# Side-chain substitutions in a minibinder against HesB

A tryptophan, flanked by a tyrosine and an isoleucine, marks an exposed strand of the Fe-S cluster assembly protein HesB. This strand and the acidic residues around it formed the site for an 81-residue minibinder. All structures and binding effects described here were computed, and none was measured.

Target sequence: MMQQLKSKIFLRDEAKAWLNRHNGGSEVIRVVPSYAPVGHQCYELYTAYDQTGENLGRVLFDSDGYWIYDGDDLNVIEQEQVAKFIINYVEVL

Starting binder: EKLFIKLILKILLRNGTASAGKGGKRLRFELEEDDDGDNVYLRVYYYDEDGESIDEYIVNKNDEEKLFSIIKKFVKKFKAQ

Predicted starting complex, target first:
Amino acid sequence: MMQQLKSKIFLRDEAKAWLNRHNGGSEVIRVVPSYAPVGHQCYELYTAYDQTGENLGRVLFDSDGYWIYDGDDLNVIEQEQVAKFIINYVEVL
Amino acid sequence: EKLFIKLILKILLRNGTASAGKGGKRLRFELEEDDDGDNVYLRVYYYDEDGESIDEYIVNKNDEEKLFSIIKKFVKKFKAQ
Repeated sequence: MMQQLKSKIFLRDEAKAWLNRHNGGSEVIRVVPSYAPVGHQCYELYTAYDQTGENLGRVLFDSDGYWIYDGDDLNVIEQEQVAKFIINYVEVL
Repeated sequence: EKLFIKLILKILLRNGTASAGKGGKRLRFELEEDDDGDNVYLRVYYYDEDGESIDEYIVNKNDEEKLFSIIKKFVKKFKAQ
């Protein structure tokens, strides 16, 4: 029986992602797993340059891997970068 | 599916815009008021590898059933591909 990749939990712990911003610069952000309904996944996004970090919104995935962005700080291209990072994340042992 | 559409509607009403995607395909909804004051428009941006398409509807923010119906139509199309 083939295992479905879309049923995989992408991140179990916080990870840092490199994000190319619309202004031409780049920054590291924190991607933090948070509560989601069964079969869905939710990741809160924060800036990484101080302890408090500014909330950049959240990305929610359904069981089929479709994402929704909830926030107003990222454009669609930035949202896609975050979603690709999460889906393609490989944990280091 | 119904939860996905409800989330998009909730985000759209709160932020004036909501986006969804998978792979290289993206779907964005935007509410915009006319500068002349009387109309609210729902714009639907559908983006894939062939390009961008835009649809537009005159809407009422308080008619959530109509907004849900329009969002559902495009989400079904988006997920069918």

In the starting model, the binder's first strand paired with target W67 and Y69, its first helix lay across target I68 and D70, and its second helix met target Y66. Each trial was compared with the parent, the best design up to that point. Target residues are labelled as such; all others belong to the binder.

## Trial 1: A20K

A20K was predicted to be tolerated, leaving the parent in place. The first-strand alanine had only grazed target W67 and I68, whereas lysine formed a salt bridge with target D62 and packed against target Y66 and I68. However, S19 lost its backbone hydrogen bond to target Y69 and F4 changed partners, perhaps offsetting the gain.

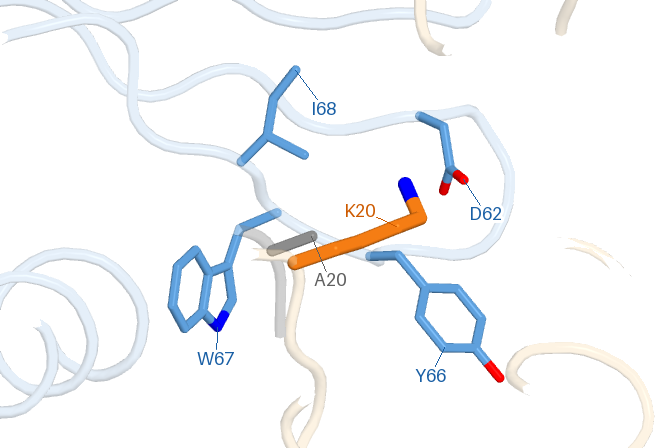
A20K beside target D62, Y66, W67 and I68, with the old side chain gray, the new one orange and target residues blue. Each close-up shows one of several predicted models, with close polar atoms joined by dashes; a bond that most other predictions lack is treated as absent in the text.

## Trial 2: I11P+F78Y

I11P+F78Y was predicted to be severely damaging, and no reliable complex emerged. I11 had rested against target D70, and F78 against target Y66. Proline may have disrupted the first helix, or the added hydroxyl may have fitted poorly in the second.

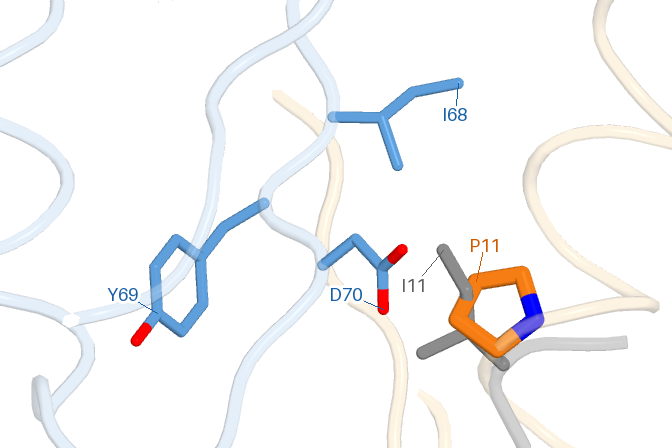
I11P near target I68, Y69 and D70.

## Trial 3: S19T+K79R

The pair S19T+K79R was predicted to be advantageous and became the parent. Threonine, which suits strands, kept the backbone bond to target Y69 and added packing against target W67. In the second helix, arginine preserved the lysine's contacts with target Y66 and D62, while its broader charged group also reached target D64. Either substitution could have supplied the benefit.

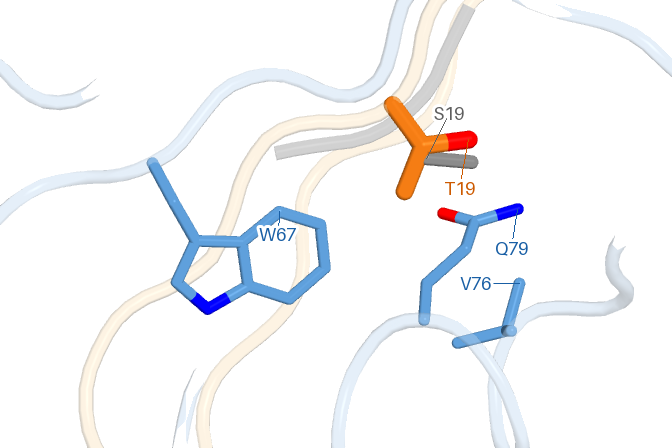
S19T with target W67, V76 and Q79.

## Trial 4: I11A

Predicted to be advantageous by itself, I11A was carried forward. Alanine still touched target D70, while L7 gained packing against target L60 and N15 against target G71. The smaller, helix-favoring residue plausibly let the first helix settle closer.

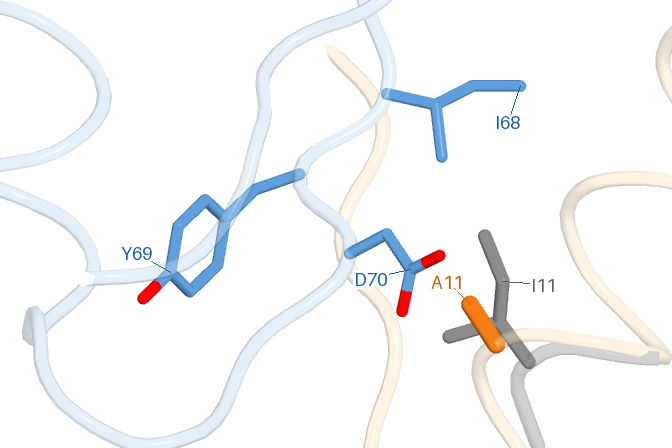
I11A beside target I68, Y69 and D70.

## Trial 5: L7I+K25R+R28S

Together, L7I+K25R+R28S were predicted to be advantageous, and all entered the parent. Isoleucine kept the leucine's contacts with target L60 and I68. In the second strand, R25 brushed target Y66 where lysine had made no lasting contact, and position 28 remained marginal to target V76. R26 lost some packing against target E80. These small shifts did not explain the gain.

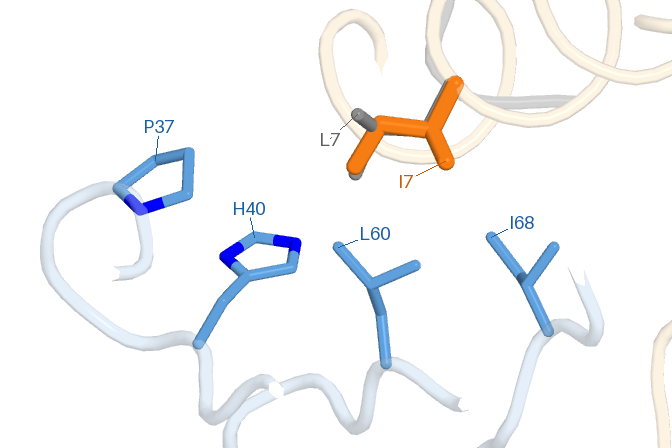
L7I among target P37, H40, L60 and I68.

## Trial 6: R26T+E30I+N39I

R26T+E30I+N39I was predicted to be tolerated but was not retained. Threonine gave up the second strand's salt bridge to target E80 and packed against target W67, V76 and E80, suggesting that packing could replace the charge pair. Positions 30 and 39 stayed clear of the target.

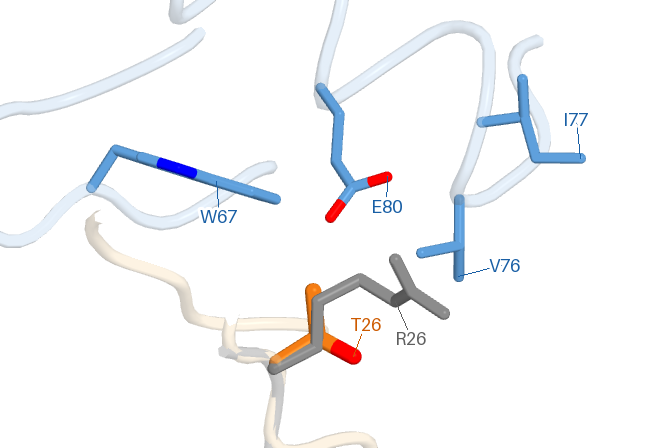
R26T with target W67, V76, I77 and E80.

## Trial 7: T17Q+E64D

The parent stood after T17Q+E64D, which was predicted to be neutral. In the first strand, T17 had skimmed target G71, and the longer glutamine added only a glancing contact with target D72. Position 64, in the second helix, engaged the target in neither form.

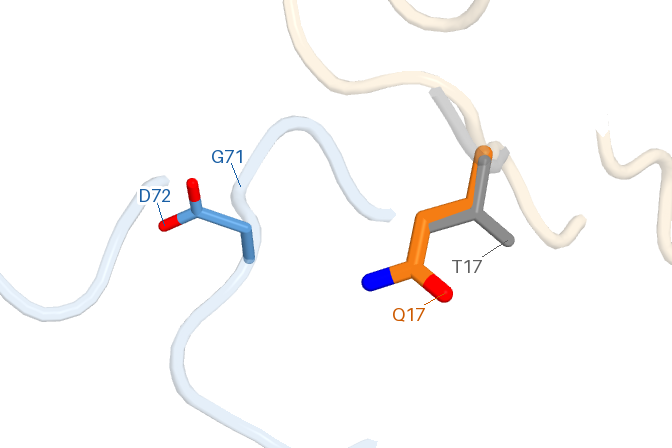
T17Q near target G71 and D72.

## Trial 8: I8V+A20V

I8V+A20V was predicted to be tolerated, without displacing the parent. In the first helix, V8 packed against target I68 as isoleucine had. V20, like alanine, only grazed target W67 and I68, so its extra bulk apparently found little use.

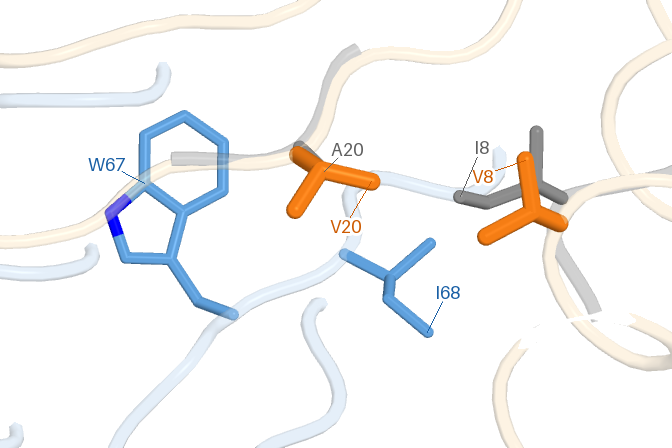
I8V+A20V beside target W67 and I68.

## Trial 9: A18V+E49K+K76D

A18V+E49K+K76D was predicted to make little difference and was set aside. First-strand position 18 extended its faint contact with target Y69 to target I68. The charge reversals, in a loop and the second helix, made no steady target contact before or after.

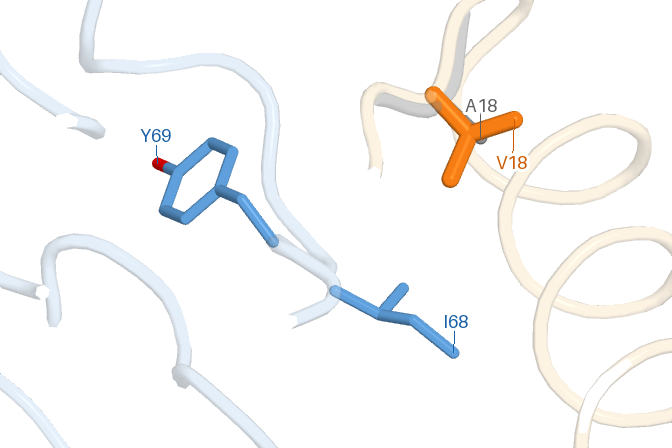
A18V near target I68 and Y69.

## Trial 10: I8V

Alone, I8V was predicted to be tolerated, and the parent kept isoleucine. Packing against target I68 persisted, suggesting that the shorter branched side chain supplied enough nonpolar surface.

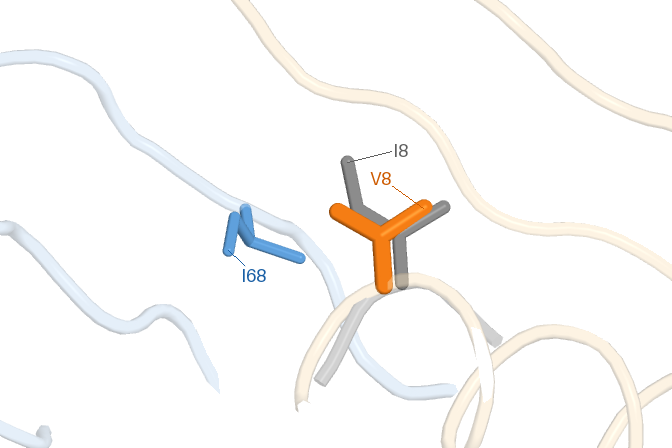
I8V against target I68.

## Trial 11: L3E+I8G

L3E+I8G was predicted to be damaging and was discarded. Near the start of the first helix, leucine had packed against target P37 and H40, but glutamate kept only the histidine contact. Glycine nearly lost touch with target I68 and may also have loosened the helix. Both substitutions removed nonpolar surface, so either could have been responsible.

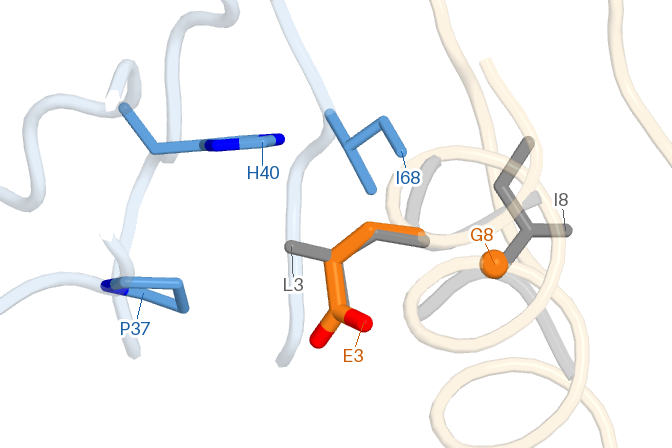
L3E+I8G with target P37, H40 and I68.

## Trial 12: T19V+A20K

For T19V+A20K, the predicted effect was severely damaging, with no dependable binding arrangement. T19 had packed against target W67 and V76 and bonded to the backbone of target Y69, while A20 made only light contact. The earlier tolerance of A20K cast suspicion on losing the threonine hydroxyl. Yet lysine had then cost that backbone bond, and the parent had since changed, so the combination might have been at fault.

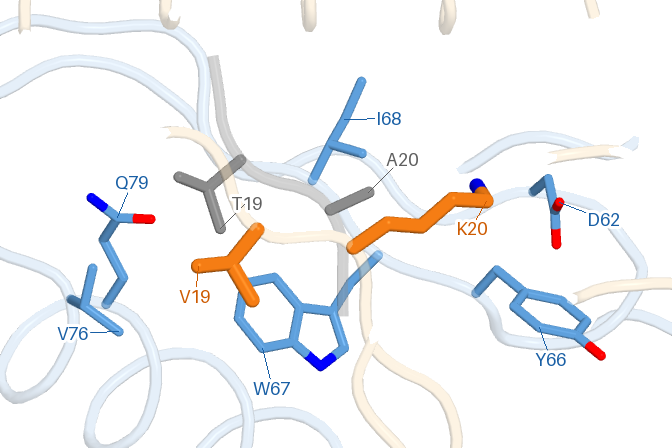
T19V+A20K among target D62, Y66, W67, I68, V76 and Q79.

## Trial 13: R26T+E30I+Y47R

R26T+E30I+Y47R was predicted to be tolerated and was not adopted. T26 again traded the salt bridge for packing against target W67, V76 and E80, and I30 made no contact. From the third strand, where tyrosine had not engaged the target, R47 restored a salt bridge to target E80. The result resembled trial 6, suggesting that this bridge added little.

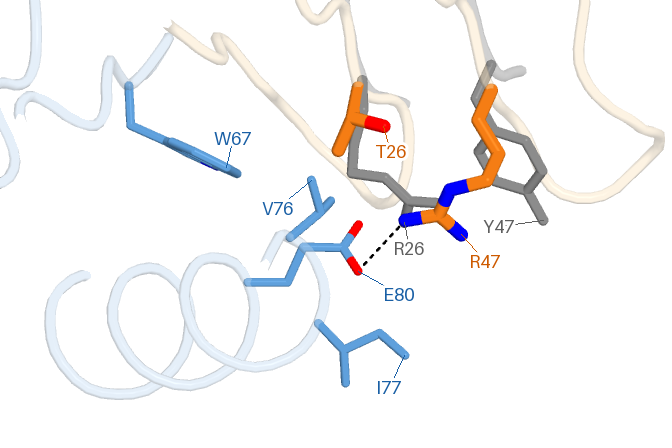
R26T+Y47R with target W67, V76, I77 and E80.

## Trial 14: N15D+F78I

The prediction for N15D+F78I was severely damaging, and no credible complex was obtained. In the first helix, N15 had hydrogen-bonded to target D70 and packed against target G71. Aspartate would bring a negative charge to that acidic patch, while isoleucine would remove the ring that met target Y66. Their effects could not be separated.

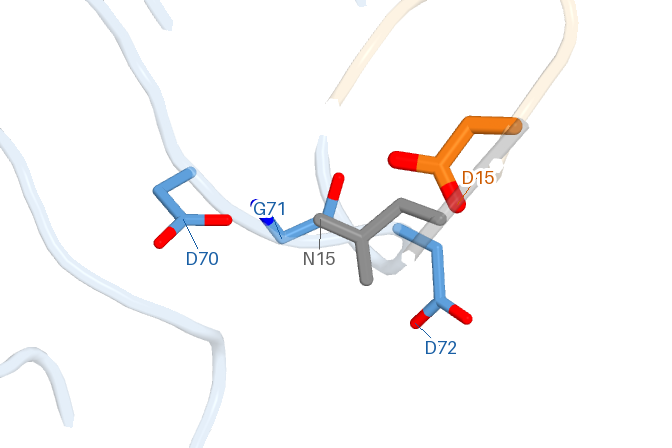
N15D beside target D70, G71 and D72.

## Trial 15: I8T+R25K

I8T+R25K was predicted to be damaging, so the parent remained. Threonine scarcely reached target I68, and lysine lost the arginine's light contact with target Y66. Since the similarly shaped valine had been tolerated at position 8, polarity was a plausible cause, although the reversion at 25 may have contributed.

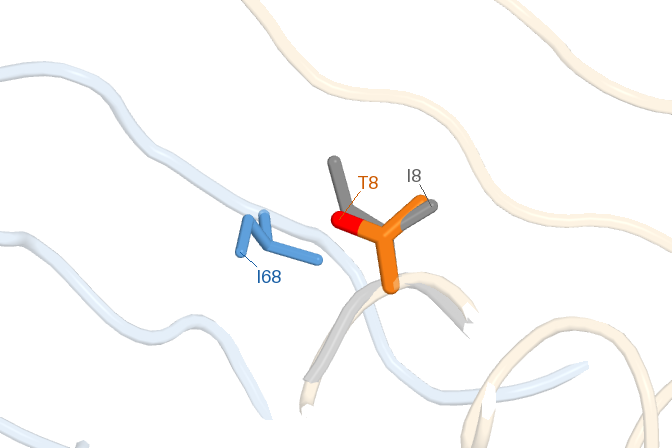
I8T near target I68.

## Trial 16: R14W+F78V

R14W+F78V was predicted to be severely damaging and yielded no trustworthy complex. First-helix R14 had formed a salt bridge with target D70, despite lying near the like-charged target R58. Tryptophan could not preserve that bridge, and valine offered target Y66 less surface than phenylalanine. Either loss might have mattered.

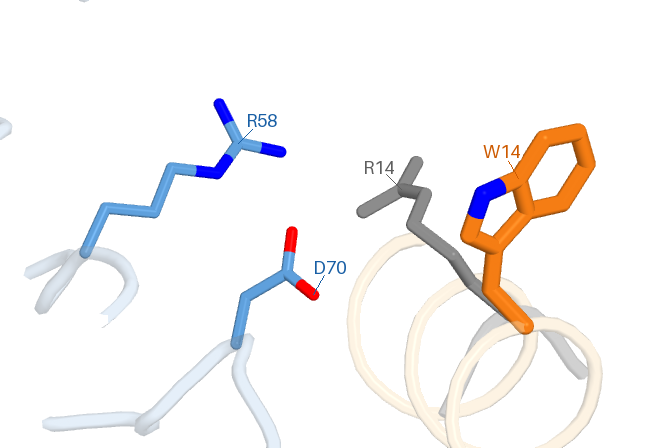
R14W with target R58 and D70.

## Trial 17: A11S+N15D

Severe damage was predicted for A11S+N15D, and it was not kept. Serine lost the alanine's packing against target D70 and only brushed target G71. Aspartate lost the hydrogen bond to target D70 and lay against target D72, while G21 lost a hydrogen bond to target W67. Charge repulsion would fit both trials containing N15D, though that substitution was never tested alone.

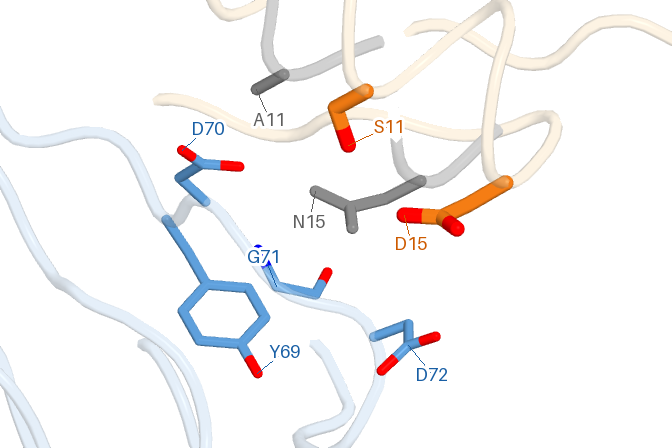
A11S+N15D among target Y69, D70, G71 and D72.

## The final design

The best design was the parent from trial 5, carrying L7I+I11A+S19T+K25R+R28S+K79R. Its interface was modelled with confidence, and it was predicted to be strongly advantageous relative to the start.

Final binder: EKLFIKIILKALLRNGTATAGKGGRRLSFELEEDDDGDNVYLRVYYYDEDGESIDEYIVNKNDEEKLFSIIKKFVKKFRAQ

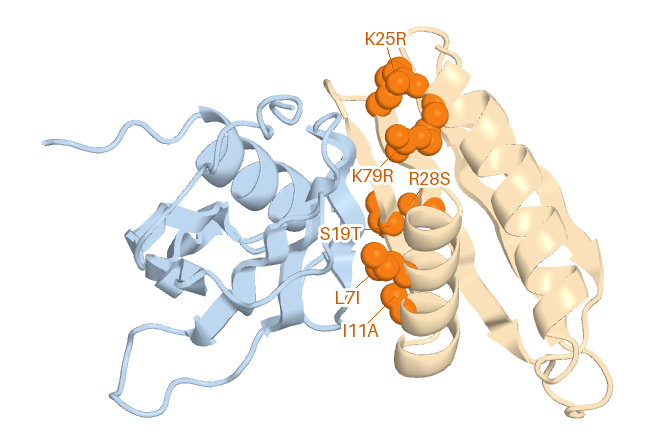
The final complex, with the target pale blue, the binder pale orange and side chains that differ from the start as orange spheres.

## What HesB wants from a binder

The predictions favored a strand paired with target W67 and Y69 through G21 and T19, with the threonine also packing against the tryptophan. Alongside it, they favored a nonpolar helix face: L3 against target P37 and H40, and F4, I7 and either isoleucine or valine at 8 around target I68. Alanine was preferred to isoleucine at 11, the only gain traced to a single substitution.

Around this core, the favored designs met the target's acids with positive charges or hydrogen-bond donors: R14 and N15 at target D70, and R79 at target D62 and D64. K22 bonded to the backbone of target D64 and, with F78, packed against target Y66. The salt bridge from R26 to target E80 appeared replaceable.

The predictions argued for avoiding aspartate at 15, glycine or threonine at 8, proline or serine at 11, T19V+A20K, and the loss of L3, R14 or F78. Each of these warnings rested on combined substitutions, so the blame assigned to any one position remained an inference.